Engineer: The target is a protein-serine/threonine phosphatase from Lophotrochozoa.

Target sequence: MDLNMFSQIAHITEHLFLSSAGAVKSDRIRNLGITNVINCTLEIPNLQLSGVECIQIHVEDAPHARLGIYFDRCADKIHQVSQKGGRTLVHCMAGVSRSASLCIAYMMKYQRLTLKQAYEHVKKRRPVIRPNTGFWRQLIEFERRLFGRTTVKMISSSIGPIPDVYKEETRNMEPPMKSHVCMQEACIIS

Starting binder: DLDKEFLEFSKDVGEYNLYKDGFRERLKKGPNPKDIERYREYLEKLGERIEKKRKELLKKIKEERQ

Folding the sequences together gives this model.
Amino acid sequence: MDLNMFSQIAHITEHLFLSSAGAVKSDRIRNLGITNVINCTLEIPNLQLSGVECIQIHVEDAPHARLGIYFDRCADKIHQVSQKGGRTLVHCMAGVSRSASLCIAYMMKYQRLTLKQAYEHVKKRRPVIRPNTGFWRQLIEFERRLFGRTTVKMISSSIGPIPDVYKEETRNMEPPMKSHVCMQEACIIS
Amino acid sequence: DLDKEFLEFSKDVGEYNLYKDGFRERLKKGPNPKDIERYREYLEKLGERIEKKRKELLKKIKEERQ
């Protein structure tokens, strides 16, 4: 695959865009008619651009980080902007986990997609997305709250716990070692 | 160019997210000294590469916005 198949800014819907921080440039923002930016980083200052509202969400890309408390607020904001004819760009540093998860949450709440469908839609348009497992657990809980059921579950794999939607793309991935020989040593990671 | 550098960075972060979480869960299920040390070394090297690249890319973004 080459970079031309995956634009620097992914078009998730007519009014919703997803990228890494590197693609967030004034000329690209203006050319896409973006009027709202959701910045999911701790370290990147908001772009100061006339006519563009910027919101910063201070969340690490880590399984323990509570991204889920922003799912409703961010989804509602994306929707409100679209109702006024505006467009939203959601980004983080790498554009693979935090911002992707927020886009998935929006697709569930306002496009009424299941979590599986929402992930597949966003993944098709930005193939590098890979939310961390903690964000997956938060997305699964969000789906349960929205629809009373879930379409993605966490499963065991040779490389650890993954959401079942990762099963195909990780089938041929191997840990640095294949053996799971147990030895008596203390667990040191919380 | 910067777009390509960010794409490579994005791929590394995605891989790290998979292996880091898997390593943590493997330790909870019991130690495996033969696997654990190689897994740890791999994660440390990948994590160091990601952090170095993250710092370089952050600097470039800040310079472009000056």
């Amino acid at each position: 695959m080459d970079l031309n198949m995956f634009s620097q800014i992914a078009h998730i819907t007519e009014h919703l865009f997803l990228s890494s921080a590197g693609a967030v440039k004034s000329d690209r923002i203006r050319n896409l008619g973006i009027t709202n930016v959701i910045n999911c980083t701790l370290e990147i200052p908001n772009l100061q651009l006339s006519g563009v509202e910027c919101i910063q969400i201070h969340v690490e890309d880590a399984p323990h980080a509570r991204l889920g408390i922003y799912f409703d607020r961010c989804a509602d904001k994306i929707h409100q902007v679209s109702q006024k004819g505006g467009r939203t760009l959601v980004h983080c540093m790498a554009g693979v986990s935090r911002s992707a998860s927020l886009c998935i949450a929006y697709m569930m709440k306002y496009q009424r997609l299941t979590l599986k469908q929402a992930y597949e839609h966003v993944k098709k348009r930005r193939p590098v997305i890979r939310p961390n497992t903690g964000f997956w657990r938060q997305l699964i809980e969000f789906e349960r709250r929205l629809f009373g059921r879930t379409t993605v579950k966490m499963i065991s794999s040779s490389i650890g716990p993954i959401p079942d939607v990762y099963k195909e793309e990780t089938r041929n991935m191997e840990p640095p070692m294949k053996s799971h020989v147990c030895m008596q040593e203390a667990c040191i990671i919380s | 160019d910067l777009d390509k550098e960010f794409l490579e960075f994005s791929k590394d972060v995605g891989e790290y997210n998979l292996y880091k979480d898997g390593f943590r869960e493997r330790l909870k299920k019991g130690p495996n000294p033969k696997d654990i040390e190689r897994y740890r070394e791999y994660l440390e090297k990948l994590g160091e590469r990601i952090e170095k690249k993250r710092k370089e890319l952050l600097k470039k973004i800040k310079e472009e916005r000056q």

Analyst: Every structure and binding verdict here comes from computation rather than measurement.

Engineer: The first design is L27M. Binder L27, in helix 1, has no steady contact with the target. What happens?

Analyst: Predicted binding is essentially unchanged. Methionine finds no steady partner either, which probably explains why the swap matters little. The starting binder remains the parent sequence.

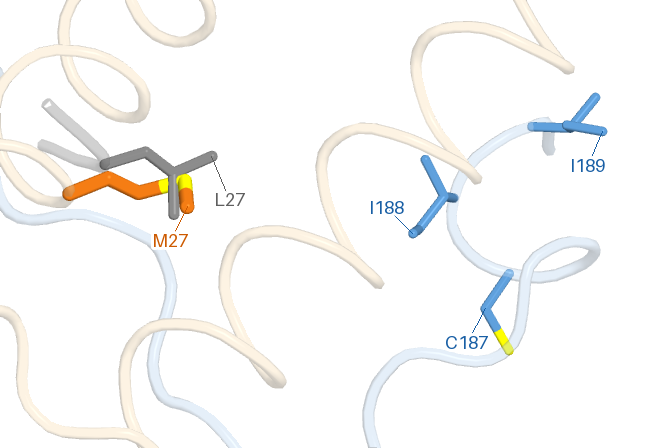
L27M near target C187, I188 and I189, with the old side chain gray, the new one orange and target residues blue. Only one of the repeated predictions is pictured each time, with dashes for its possible hydrogen bonds; the text counts only contacts that most of the models share.

Engineer: What about D3E/P31G/L58V? D3 in helix 1 touches target Q8 and forms a salt bridge with R28, loop residue P31 has no regular partner, and L58 in helix 2 lies against target E43 and I44.

Analyst: Predicted affinity stays about level, so none is kept. Binder E3 retains the salt bridge and meets target F6 and S7, while V58 keeps the old contacts and adds target M93. Both preserve the side chain's character, which may be why they are tolerated.

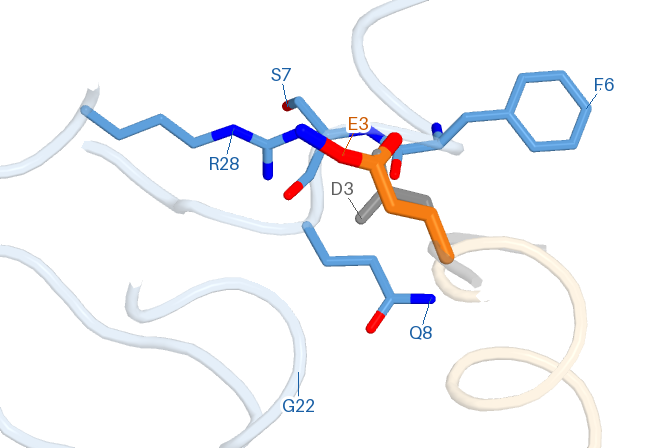
D3E with target F6, S7, Q8 and R28.

Engineer: And L2R/L27R/N32H? Binder L2 grazes target G22 and K25, while binder L27 and N32 make no lasting contact.

Analyst: This is neither a better nor a poorer predicted binder, and the parent sequence stands. R2 puts a positive charge near target K25, and binder E64 loses its salt bridge to that lysine. New contacts from binder K20 and D21 to target P63 may compensate.

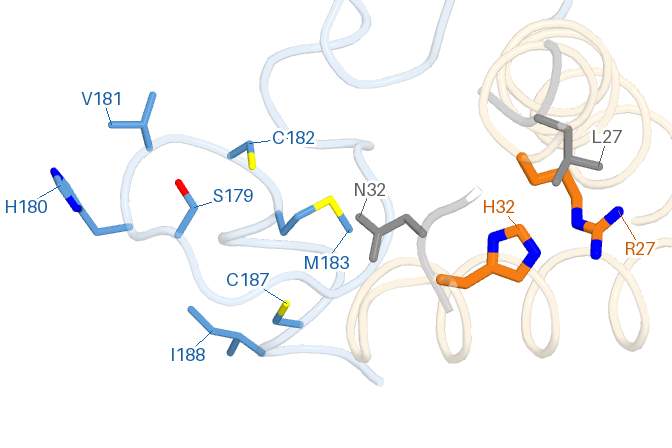
N32H and L27R beside target S179 to M183.

Engineer: Does P31R alone matter, given that this loop proline holds nothing on the target?

Analyst: It leaves predicted binding much as it was. Arginine also makes no steady contact, so the position seems to lie outside the interface.

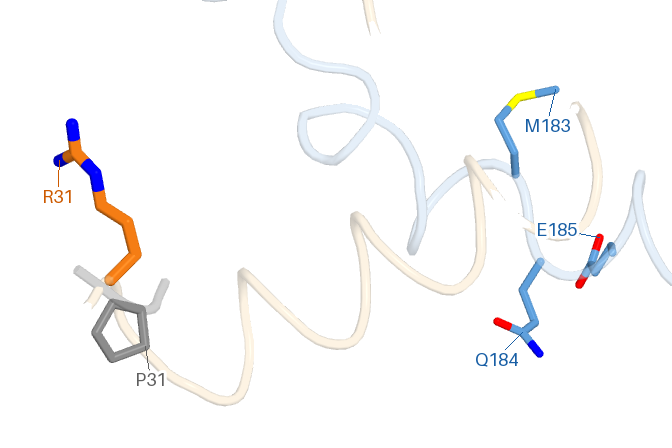
P31R near target M183, Q184 and E185.

Engineer: Next is G14S, in helix 1, where glycine only brushes target V96 and R130.

Analyst: Predicted binding is improved, and G14S joins the parent sequence. Serine hydrogen-bonds to target R130, so its small hydroxyl plausibly supplies a polar partner that glycine cannot. The pose also shifts: binder D3 trades its salt bridge with target R28 for a hydrogen bond to the target's S7 backbone, and binder F6 leaves target A21 and gains target F6 and A94.

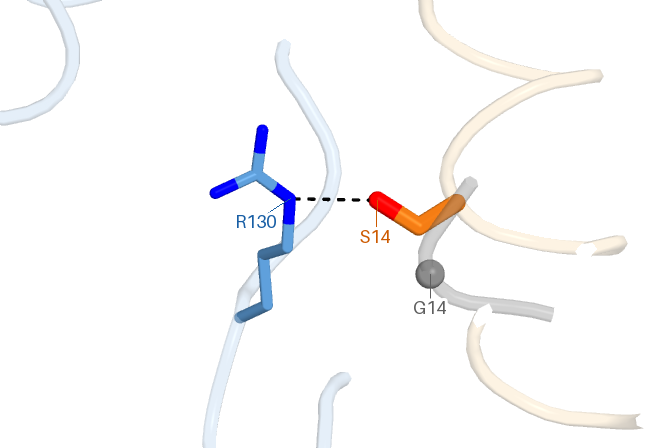
G14S with target R130.

Engineer: What does D3E do by itself, now that D3 touches target N4 and bonds to the S7 backbone?

Analyst: Predicted affinity is lower, so aspartate stays. Glutamate meets target Q8 and pairs with R28, and the pose moves, separating binder F6 from target F6 and A94. The change was tolerated in an earlier combination, so the longer side chain may specifically disturb the arrangement that came with G14S.

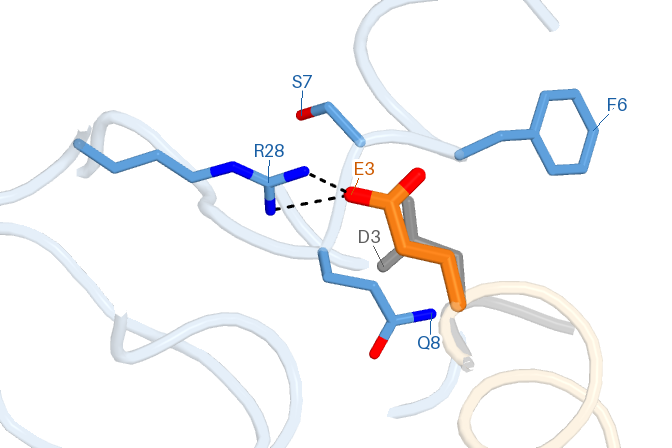
D3E with target F6, S7, Q8 and R28, the old binder overlaid on the new pose.

Engineer: Consider D3L/R26Y/E64F. D3 has those same contacts, R26 bonds to the target's S158 backbone and touches its P175 and M177, and E64 pairs with target K25.

Analyst: This is expected to be a far weaker binder and is dropped. It cannot be placed reliably on the target, so its contacts are unknown. Replacing three charged, interacting residues with largely nonpolar ones may be the cause, but no single change can be blamed.

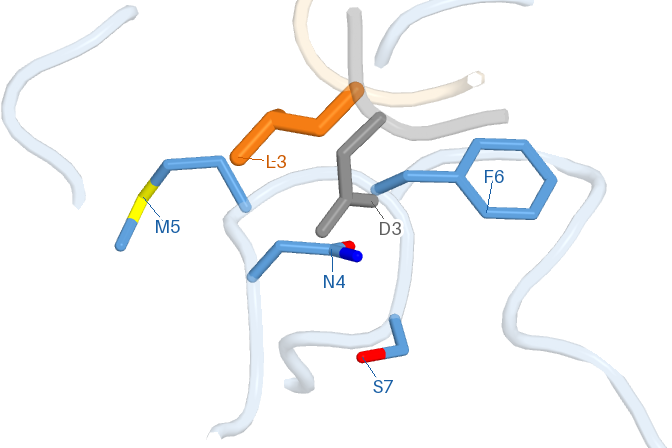
D3L with target N4, M5, F6 and S7.

Engineer: Then how about R26N alone, replacing the arginine that reaches target S158, P175 and M177?

Analyst: Predicted binding is about the same, and R26 stays. The shorter asparagine only skims target M177, suggesting that the arginine's contacts are dispensable.

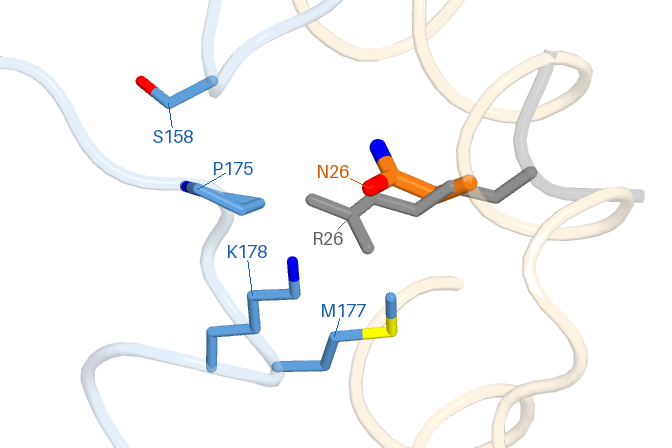
R26N with target S158, P175 and M177.

Engineer: What of D21V? This helix 1 aspartate touches target P63 and P161, hydrogen-bonds to T133 and forms a salt bridge with R137.

Analyst: It is a poorer predicted binder, so D21 is retained. Valine rests against target T133 and P161 but cannot make either polar bond. The pose shifts too, returning binder D3 to target R28 and parting binder F6 from target F6. The cost may lie in that rearrangement as much as in the lost bonds.

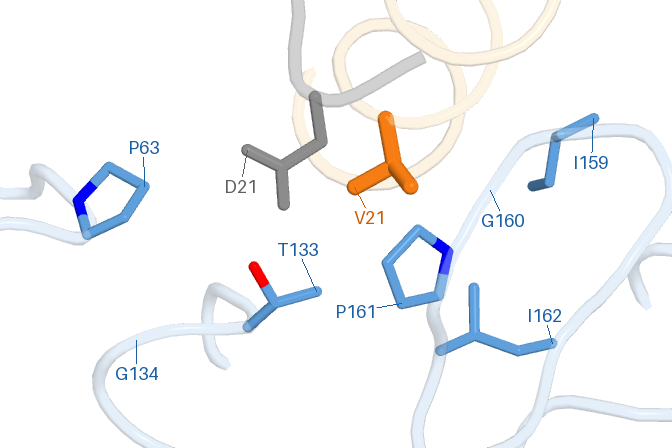
D21V with target P63, T133 and P161.

Engineer: Now F6L/Y39W/L58V. Binder F6 contacts target F6, S20, G22, M93 and A94. In helix 2, Y39 lies on target P176 and M177, and L58 on target E43, I44 and M93.

Analyst: Predicted affinity is higher, and all three changes enter the parent sequence. L6 keeps target F6 and M93, W39 covers target I159, P175 and P176, and V58 keeps target E43 and I44. Binder K4 and L7 also gain target L3, and binder Y19 gains target P175. The broad indole plausibly suits that nonpolar, proline-rich patch, though its share cannot be separated from the others.

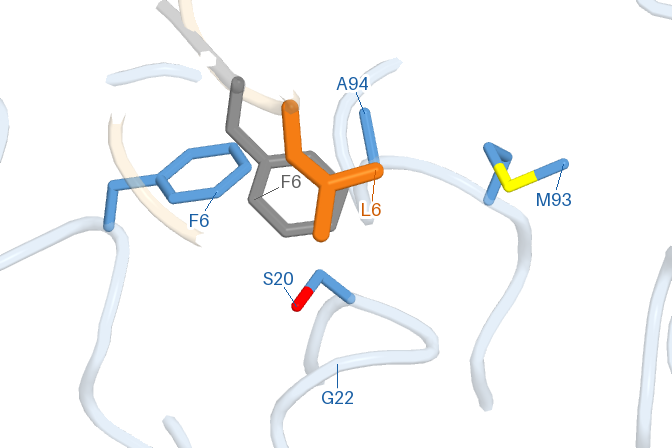
F6L with target F6, S20, G22, M93 and A94.

Engineer: How does S10G/K11M/Y42F fare? S10 touches target V96, K11 has no stable partner, and Y42 sits against target P176.

Analyst: There is no real change in predicted binding, and none is carried forward. G10 makes only glancing contact, M11 reaches target V96 and V128, and F42 still meets target P176, apparently needing no hydroxyl. Gains and losses may cancel.

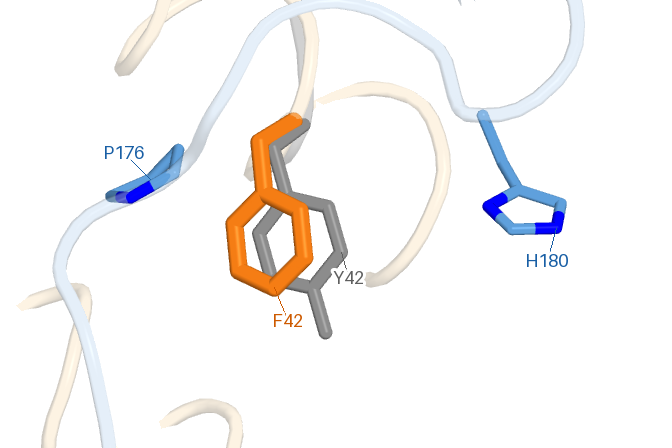
Y42F with target P176 and H180.

Engineer: R38E/I61V/K62L is all in helix 2. The old residues touch target M177, I44 and P45, respectively.

Analyst: Predicted affinity is comparable, so the parent sequence holds. All three contacts survive, while E38 adds a hydrogen bond to the target's K178 backbone and V61 adds target A21. The contacts don't explain why these additions bring no gain.

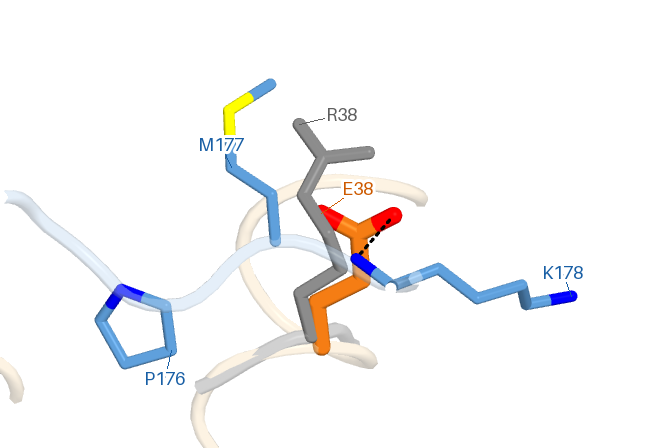
R38E with target P176, M177 and K178.

Engineer: And E15D, at a helix 1 position without a steady contact?

Analyst: Predicted binding is effectively unchanged. Aspartate just grazes target M173, probably too lightly to matter, and E15 stays.

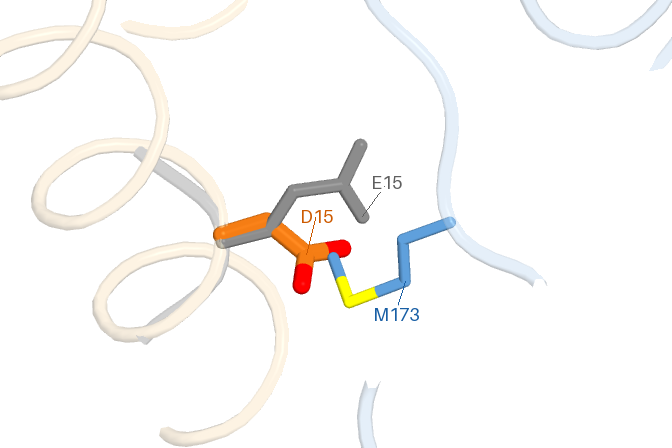
D15 and the glutamate it replaces in E15D, with target M173.

Engineer: K45 in helix 2 also lacks a regular partner. What does K45I do?

Analyst: The design is expected to bind about as well as the parent sequence and is not adopted. Isoleucine reaches target Q184 and I188, but contact with this end of the target chain seems to add little.

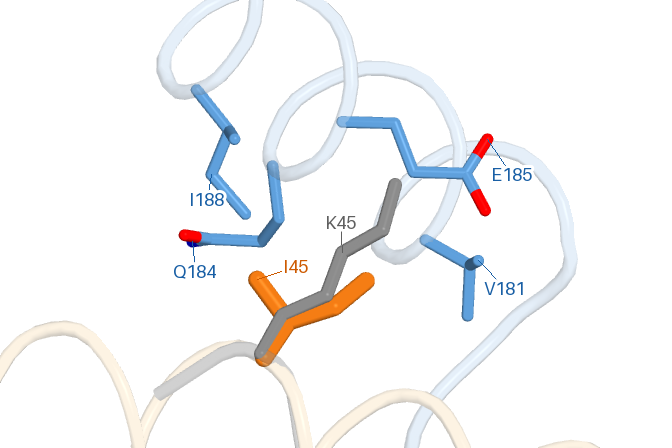
K45I with target V181, Q184, E185 and I188.

Engineer: What about L6P/L18P/W39F? L6 touches target F6 and M93, L18 target I159 and M173, and W39 target I159, P175 and P176.

Analyst: Predicted binding is greatly reduced, and the design is set aside with no trustworthy placement on the target. Proline lacks the backbone hydrogen that a helix needs for bonding, so two of them probably disrupt helix 1. The smaller ring at binder position 39 cannot be judged separately.

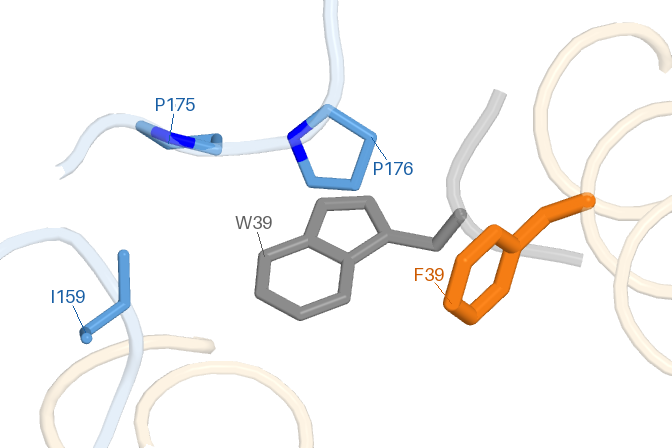
W39F with target I159, P175 and P176, the variant overlaid on the earlier design's pose.

Engineer: Suppose D21V is made in the current parent sequence, where D21 touches target P63 and bonds to T133 and R137.

Analyst: This time predicted affinity hardly moves, and D21 stays. Valine gives up the polar bonds and lies against target P63 and P161. Those bonds appear not to be essential here, perhaps because F6L/Y39W/L58V steadies the binder elsewhere.

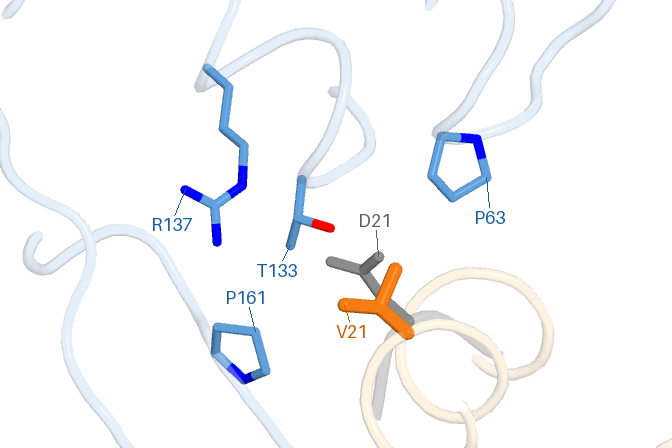
D21V with target P63, T133, R137 and P161.

Engineer: And L6D/S10V/D21W? L6 contacts target F6 and M93, S10 target V96, and D21 target P63, T133 and R137.

Analyst: That is expected to be a weaker binder, so it is not kept. In a shifted pose, D6 hydrogen-bonds to target S20 and touches G22, V10 meets target A94 and V128, and W21 meets target A62, P63 and N132. Binder L7 loses target F6, and binder D3 pairs with target R28 again. Putting a charge where leucine made nonpolar contacts could be responsible, but so could the added bulk at the other positions.

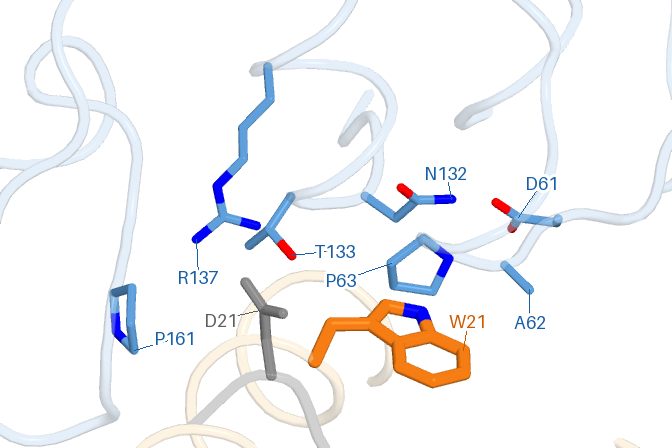
D21W with target A62, P63, N132, T133 and R137.

Engineer: What happens with R24K? This helix 1 arginine lightly brushes target P63 and H64.

Analyst: Predicted binding remains about the same, and R24 stays. Lysine keeps the charge and only skims target H64, so there is probably little to gain or lose.

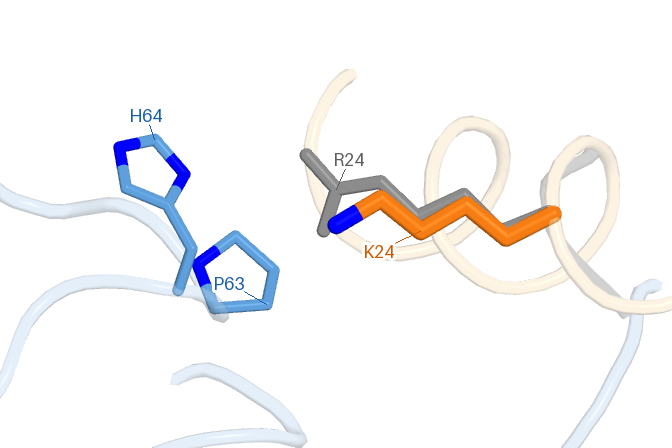
R24K with target P63 and H64.

Engineer: Which design is best overall, and what does this target want?

Analyst: The best carries F6L/G14S/Y39W/L58V. It is a far better predicted binder than the start, with a confidently modelled interface.

Its sequence: DLDKELLEFSKDVSEYNLYKDGFRERLKKGPNPKDIERWREYLEKLGERIEKKRKELVKKIKEERQ

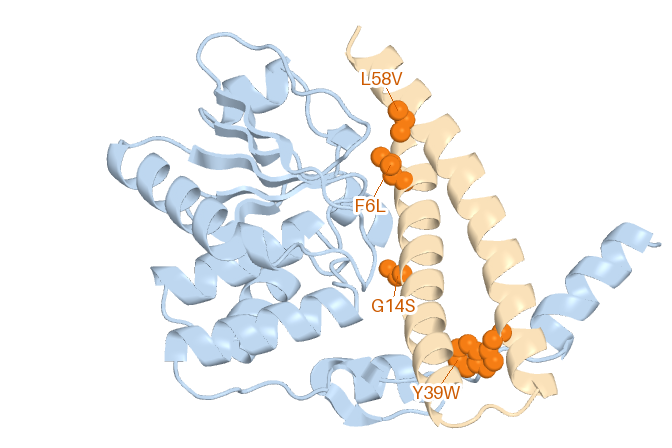
The whole final complex, with the target pale blue, the binder pale orange and side chains that differ from the start as orange spheres.

Analyst: The predictions favor nonpolar side chains on two main patches. Binder L6, L7 and F9 cover target L3, F6 and M93, while binder L18 and the aromatic Y19, W39 and Y42 cover target I159 and M173 to P176. Binder V58 and I61 add aliphatic contact with target I44. The benefit of L6, W39 and V58 is seen only as a group.

Between the patches, they favor serine over glycine at binder position 14. This is the only change that improves predicted binding alone, although its bond to target R130 is not among the final model's steady contacts. Aspartate suits binder position 3, by target S7, and position 21, by target T133 and R137, though its importance depends on the surrounding sequence. Binder R54 and E64 supply opposite charges to target E43 and K25.

The predictions disfavor the combinations that put prolines in helix 1, replace several charged contacts with nonpolar residues, or join a charge at binder position 6 with added bulk at 10 and 21. They also disfavor shifts that draw binder position 3 back to target R28 while loosening contact with target F6. Changes at peripheral binder positions 15, 24, 27, 31 and 45 offer no predicted gain.